# Antibody variants against an Acinetobacter helix-turn-helix protein

A surface rich in arginine and lysine poses a mixed chemical problem: its charges are costly to strip of water, while the hydrocarbon stems beneath them are nonpolar. The site studied here, on a DNA-binding HTH domain-containing protein from Acinetobacter, spread such residues across helices and loops. The binder was an antibody Fv.

Target sequence: MNTKVNLPIYTEQQVKAIVRSIIESKDSNIYNEVVQVFEKPLIEELLIQERGNQTRVALRLGLNRGTLRKKLYTHGILNEGNV

Starting Fv: VH: EVQLVESGGGLVQPGGSLRLSCAASGFTLSDYTMNWVRQAPGKGLEWVGEIGDKSDNNTTHYAESVKGRFTISRDDSKNSLYLQMNSLKTEDTAVYYCARESPIKKGDGTHALSLDPWGQGTTVTVSS VL: DIVMTQTPLSLSVTPGQPASISCKSSQSLIDVFGDDSLNWVLQKPGQSPQRLIYEASNRFSGVPDRFSGSGSGTDFTLKISRVEAEDVGVYYCMQLLDFPTFGQGTKLEIK

Predicted structure:
Amino acid sequence: MNTKVNLPIYTEQQVKAIVRSIIESKDSNIYNEVVQVFEKPLIEELLIQERGNQTRVALRLGLNRGTLRKKLYTHGILNEGNV
Amino acid sequence: EVQLVESGGGLVQPGGSLRLSCAASGFTLSDYTMNWVRQAPGKGLEWVGEIGDKSDNNTTHYAESVKGRFTISRDDSKNSLYLQMNSLKTEDTAVYYCARESPIKKGDGTHALSLDPWGQGTTVTVSS
Amino acid sequence: DIVMTQTPLSLSVTPGQPASISCKSSQSLIDVFGDDSLNWVLQKPGQSPQRLIYEASNRFSGVPDRFSGSGSGTDFTLKISRVEAEDVGVYYCMQLLDFPTFGQGTKLEIK
């Protein structure tokens, strides 16, 4: 049985390269920076698939609605108003 | 200054209908999730429902006690929020508030949520 | 639904004395950021609700420092170190982890 080795290997190496770049460019808060690199495109893709329905996106991510909303603001997907 | 002003309250018989309005000033209403919250006489606050911001494709959600009878909508050209109430019951008697769901930016760049501002409320009385 | 339970429902306090209000939730309010999604609001007589505390312990701008919030998870407390006449009203805890729900309210009176 032949396994497609190239796809998993390329994905892991690409992720490692991104992680290395973050580590080299930052002195602190590295955990959050790594999470943000992947989390933002994940949320953006789900928003496209769910046609903007934030409740549906929260459900698919396994997040409470309020938690997703906080992440949308934190990633700049929703803009802050004057408060 | 940011403000919300409710209107349209009044006296109505059970089974009747009423439409409440909430006019926003000082901010663009469609940029935020907006909520209706009510308070029966001598009672506490009860969430009624929400309408999502324009990027949420105006998705609505309702408390079970009003689902199927109440409809939340928004008119961006008037910067106004609406609550259409049908098949009203005596237990719907309350002061109705609109409130904005607002982000709070924290020092670490993350956000918290609050309800602010609140309108002054409009009174709905459902009685025979 | 997340049920919020406040105690006491009514509180009568001599001016200058402390007050303490408890709020318990039916499930943890801690989000994935490690923060509690709990707010406190005050409704003064004849007024609409106004914000006091976010994330269990953080005062909004303009809220006097005699107000302090504490607790985490399912158990929360609002304390007023020295009650003043302007503090009269009904205090609500409110969660924003999910669709908003409120405690029953605690009416604070001066005796």

All structures and effects on binding were computed, not measured. Residues were numbered sequentially along each chain rather than by an antibody scheme.

## The basic helix and its borders

Trial 1 combined heavy-chain N57D + light-chain D31F. The asparagine had grazed target Arg51 and Gly52, and the aspartate had formed a salt bridge with target Lys70. Computed binding held level, so the start remained the running best. Heavy-chain Asp57 stayed peripheral, while light-chain Phe31 lay against target Leu63 and Thr67. That packing may have offset the lost charge pair.

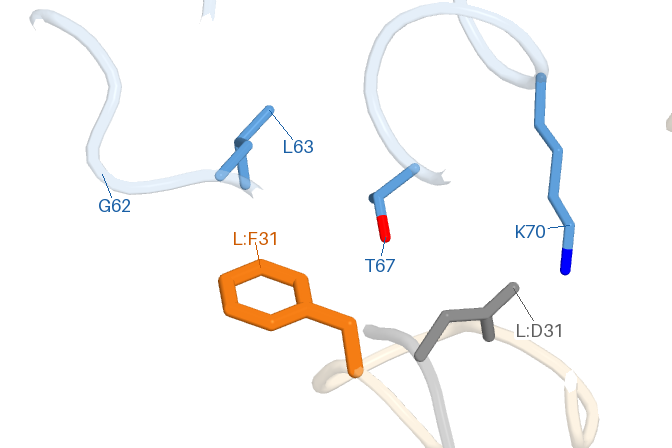
Light-chain D31F beside target Leu63, Thr67 and Lys70, with the old side chain gray, the new one orange and target residues blue. Each close-up shows one of several predicted models, with close polar atoms joined by dashes; only those that persist from model to model count as bonds in the text.

Trial 2 tested heavy-chain D56R + H111S. The aspartate had hydrogen-bonded to the backbone of target Gln54, while the histidine had touched target Tyr73 and bonded to Thr74. The variant ranked lower and was dropped. It could not be placed reliably on the target. An arginine facing a basic surface and a shortened side chain beside target Tyr73 were both plausible costs.

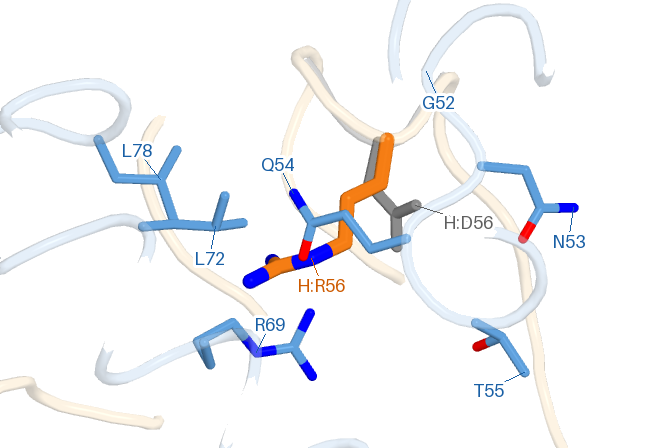
Heavy-chain D56R, overlaid on the earlier design's pose, near target Asn53, Gln54 and Thr55.

In trial 3, heavy-chain E50Y + light-chain S37K replaced a glutamate paired with target Arg65 and Arg69 and a serine hydrogen-bonded to target Lys70. Computed binding went down, and neither change was kept. The modelled arrangement was uncertain, but both changes made the binder more positive opposite positive residues.

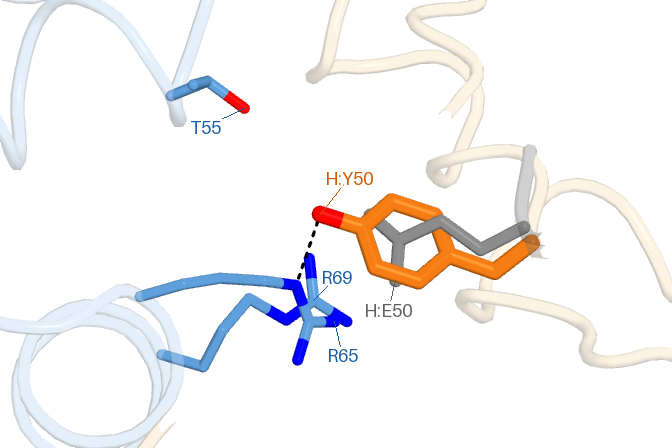
Heavy-chain E50Y with target Thr55, Arg65 and Arg69.

## Around target Tyr73 and Gln54

Trial 4 introduced heavy-chain P103V + H111F. Both old residues had rested on target Tyr73, with the proline also reaching Glu80 and the histidine bonding to Thr74. The rank was essentially unchanged, and the running best stood. The valine retained contact with target Tyr73, and the phenylalanine covered Tyr73, Thr74 and Glu80. Ring packing may have substituted for the histidine's hydrogen bond.

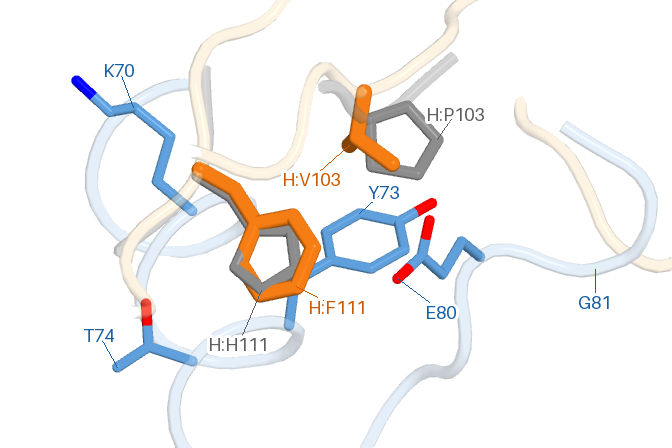
Heavy-chain P103V + H111F near target Tyr73, Thr74 and Glu80.

Heavy-chain Y32D + L113D made up trial 5. The tyrosine had bonded to the backbone of target Gly81, and the leucine had nestled among target Gly66, Lys70 and Tyr73. This pair ranked lower and was set aside. No dependable complex emerged. Burying a carboxylate in the leucine's place may have been costly even on a basic surface, though losing the tyrosine could also have mattered.

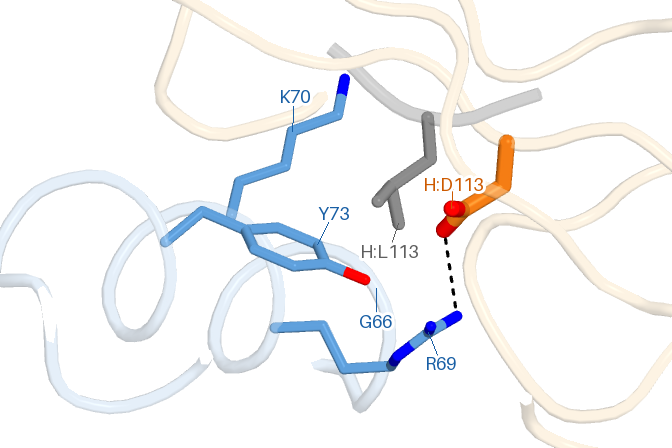
Heavy-chain L113D among target Gly66, Arg69, Lys70 and Tyr73.

Trial 6, heavy-chain T59N + A112W, altered residues that had only brushed target Asn53 and Lys70, respectively. Computed binding fell, leaving the start in place. The new contacts could not be assigned with confidence. Tryptophan might have crowded its loop, but the old contacts offered no explanation.

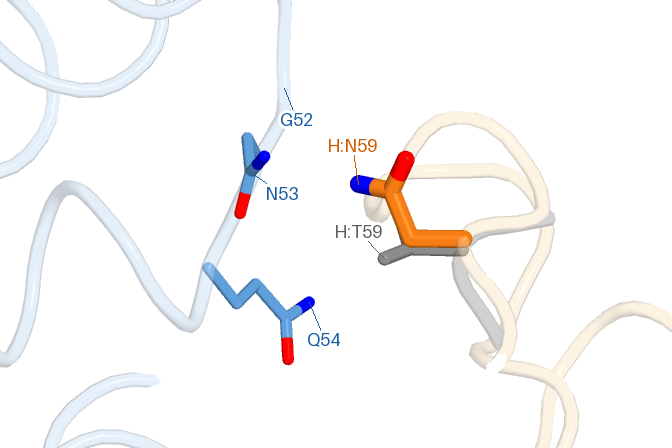
Heavy-chain T59N beside target Gly52, Asn53 and Gln54.

Trial 7 applied heavy-chain D53Y + G109Y. The aspartate had hydrogen-bonded to target Gln54, whereas the glycine had scarcely reached target Thr74. The design ranked below the running best and was discarded. With its position on the target unresolved, either the lost acid or a bulky residue in place of a flexible glycine could have been responsible.

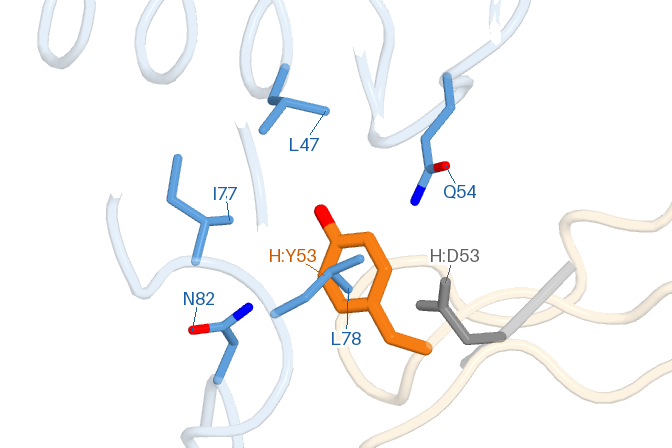
Heavy-chain D53Y near target Leu47, Gln54, Ile77 and Leu78.

Trial 8 exchanged two prolines through heavy-chain P103F + light-chain P100Y. The first had lain against target Tyr73 and Glu80, and the second had made no consistent target contact. Computed binding went down, so both prolines stayed. The variant had no trustworthy binding geometry, perhaps because large rings disturbed the shape of one or both loops.

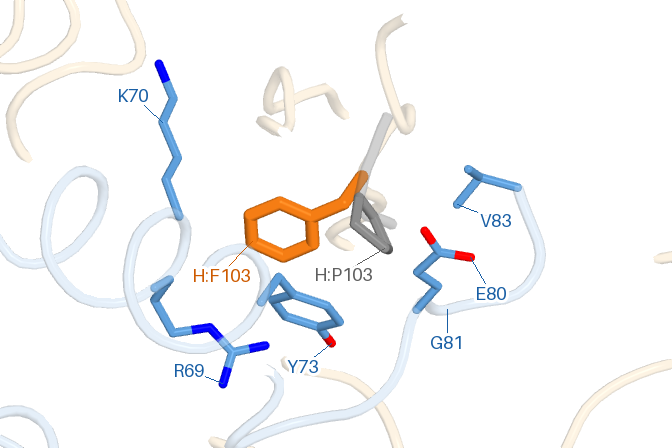
Heavy-chain P103F with target Tyr73, Glu80 and Val83.

## The target's C-terminal tail and neighboring helices

Trial 9 brought in heavy-chain Y32H + S55M. The tyrosine had bonded to the backbone of target Gly81, and the serine had skimmed target Gly52, Gln54 and Leu78. The variant ranked higher and became the running best. Heavy-chain His32 touched the target only lightly, but heavy-chain Met55 settled against target Ile77 and Leu78, and the backbone of heavy-chain Gly26 bonded to target Asn82. The new hydrophobic contact was a plausible contributor, although neither change was tested alone.

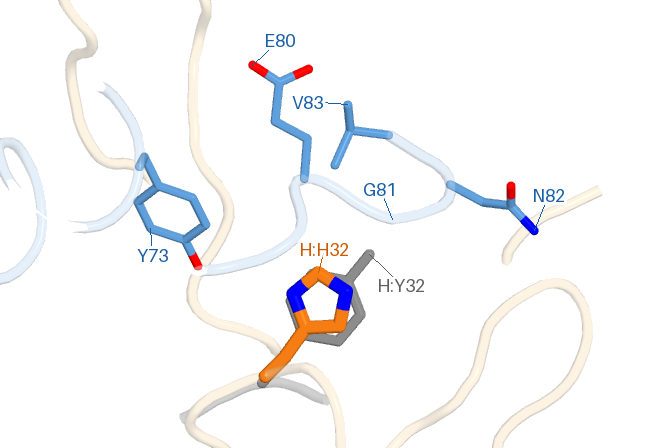
Heavy-chain Y32H beside target Tyr73, Glu80, Gly81 and Val83.

In trial 10, heavy-chain T33F + R100V replaced a threonine hydrogen-bonded to target Arg69 and an arginine bonded to the backbone of target Asn82. Computed binding went up, and both changes were carried forward. The phenylalanine lay across target Gln54, Arg65 and Arg69, while the valine just reached target Val83. Heavy-chain Asp53 also gained a salt bridge with target Arg69. Aromatic packing against the arginines, removal of a positive charge, or both may have helped.

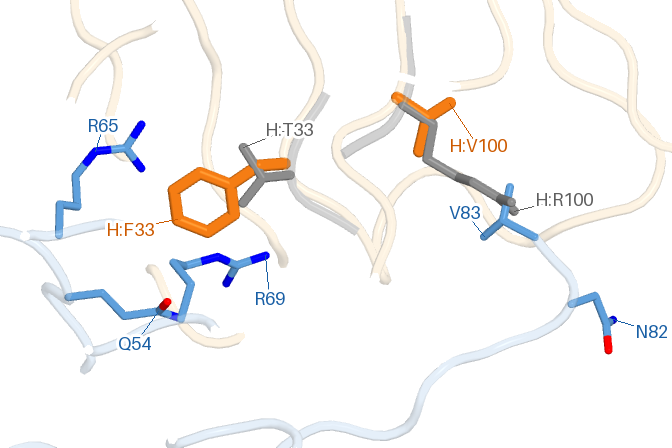
Heavy-chain T33F + R100V with target Gln54, Arg65, Arg69, Asn82 and Val83.

Trial 11 paired heavy-chain H32Y + light-chain F33D. By then the histidine rested on target Val83, and the phenylalanine on target Thr67, Lys70 and Lys71. Ranking higher, this design took over as the running best. The restored tyrosine bonded to the backbone of target Glu80 and Asn82 and packed against Glu80 and Val83. Light-chain Asp33 formed a salt bridge with target Lys71. Either the added bonds to the tail or the new charge pair could have explained the gain.

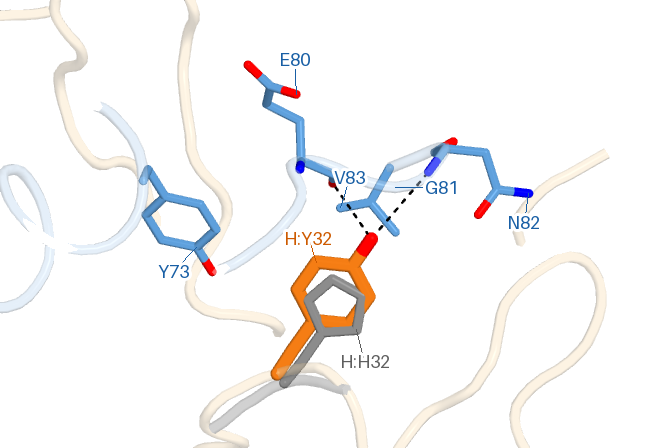
Heavy-chain H32Y near target Glu80, Gly81, Asn82 and Val83.

## The helix face and the rim of the site

Trial 12 examined heavy-chain L113E + light-chain D31E. The leucine had contacted target Gly66, Arg69, Lys70 and Tyr73, while the aspartate had touched target Thr67 and paired with Lys70. Computed binding dropped sharply, and the pair was rejected. Heavy-chain Glu113 formed a salt bridge with target Arg69 but lost the leucine's other contacts. Light-chain Glu31 still paired with target Lys70, though the bridge from light-chain Asp33 to target Lys71 disappeared. The new charge pair apparently could not repay those losses.

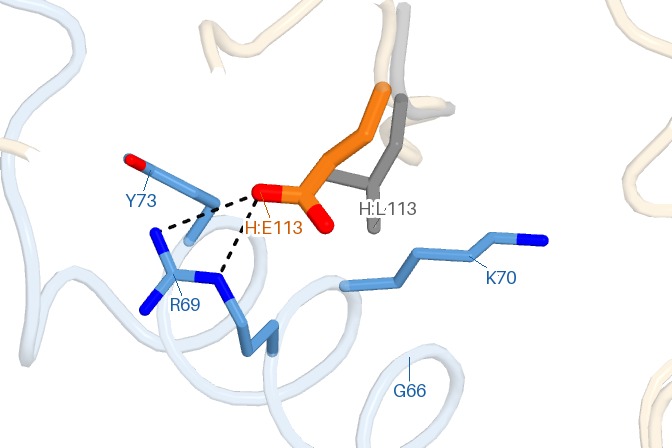
Heavy-chain L113E among target Gly66, Arg69, Lys70 and Tyr73.

For trial 13, heavy-chain D31Y + G109V changed residues in marginal contact with target Tyr73 and Thr74, respectively. The result ranked lower and was not retained. The tyrosine found no lasting partner, and the valine remained at the edge of target Thr74. These contacts did not explain the decline, though both variants that replaced this glycine ranked lower, hinting at a role in loop shape.

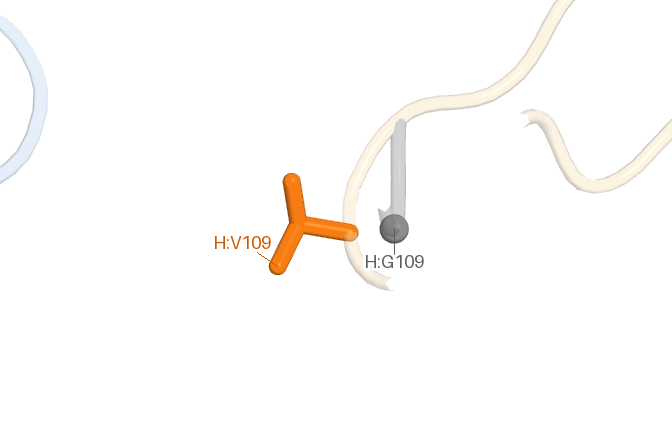
Heavy-chain G109V, with no target residue near enough to be drawn.

Trial 14 joined heavy-chain T110S + light-chain F99G. The threonine had grazed target Thr74, and the phenylalanine had leaned on target Arg65. Computed binding hardly moved, so the running best was unchanged. Both new residues made only faint contact, while light-chain Asp98 gained a hydrogen bond to target Asn64 and the heavy chain added packing on the target's tail. The ring either contributed little or was compensated for elsewhere.

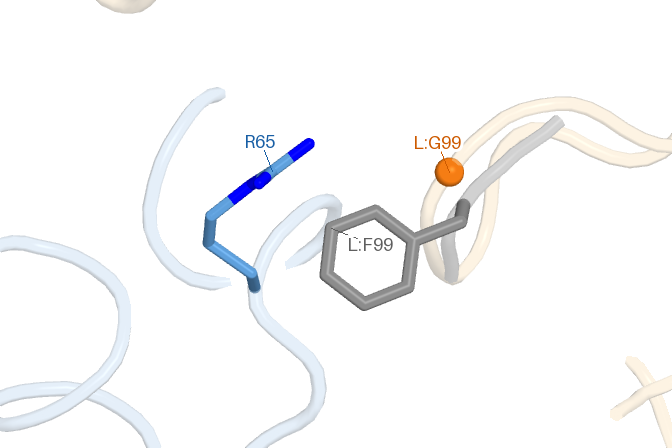
Light-chain F99G beside target Arg65.

Trial 15 made the changes heavy-chain D56N + light-chain D31S. The first aspartate had bonded to the backbone of target Gln54, and the second had touched target Thr67 and paired with Lys70. The variant ranked lower and was left behind. The asparagine preserved the backbone bond, but the serine kept only the contact with target Thr67, and heavy-chain Asp53 lost its bond to target Gln54. Removing two acids probably reduced the predicted attraction, and serine lacked the bulk that may have let phenylalanine compensate in trial 1.

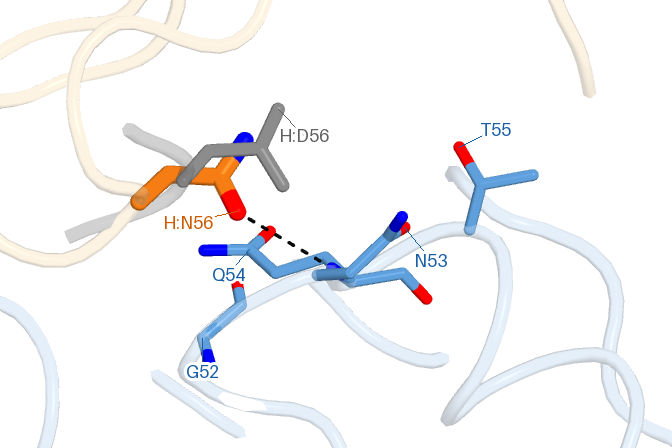
Heavy-chain D56N with target Gly52, Asn53, Gln54 and Thr55.

## The whole interface

The best design overall came from trial 11. It carried heavy-chain T33F + S55M + R100V and light-chain F33D, ranked far higher than the start, and had a confidently predicted interface.

Final Fv: VH: EVQLVESGGGLVQPGGSLRLSCAASGFTLSDYFMNWVRQAPGKGLEWVGEIGDKMDNNTTHYAESVKGRFTISRDDSKNSLYLQMNSLKTEDTAVYYCAVESPIKKGDGTHALSLDPWGQGTTVTVSS VL: DIVMTQTPLSLSVTPGQPASISCKSSQSLIDVDGDDSLNWVLQKPGQSPQRLIYEASNRFSGVPDRFSGSGSGTDFTLKISRVEAEDVGVYYCMQLLDFPTFGQGTKLEIK

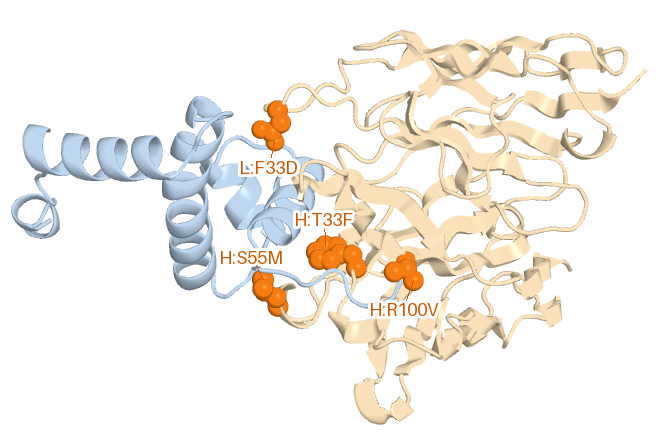
The final complex, with the target pale blue, the binder pale orange and side chains that differ from the start as orange spheres.

The predictions favored acids facing the target's basic helix. Heavy-chain Glu50 met target Arg65, and heavy-chain Asp53 and Glu101 met target Arg69. Light-chain Asp31 and Glu55 paired with target Lys70, and light-chain Asp33 with target Lys71.

Among those charges, the favored design placed nonpolar side chains: heavy-chain Leu113 between target Gly66 and Tyr73, heavy-chain Phe33 against the target's arginines, and heavy-chain Met55 on target Leu47, Ile77 and Leu78. Rings able to hydrogen-bond held the edge, with heavy-chain Tyr32 on the target's tail and heavy-chain His111 at target Tyr73 and Thr74, where phenylalanine was also tolerated.

Because changes came in pairs, individual liabilities remained inferences. Within that limit, the predictions disfavored adding positive charge, removing interface acids without compensating packing, replacing heavy-chain Gly109, and putting large rings at heavy-chain positions 103 or 112. They also disfavored an acid in place of heavy-chain Leu113, where hydrophobic packing appeared to suit the site despite the positive charges around it.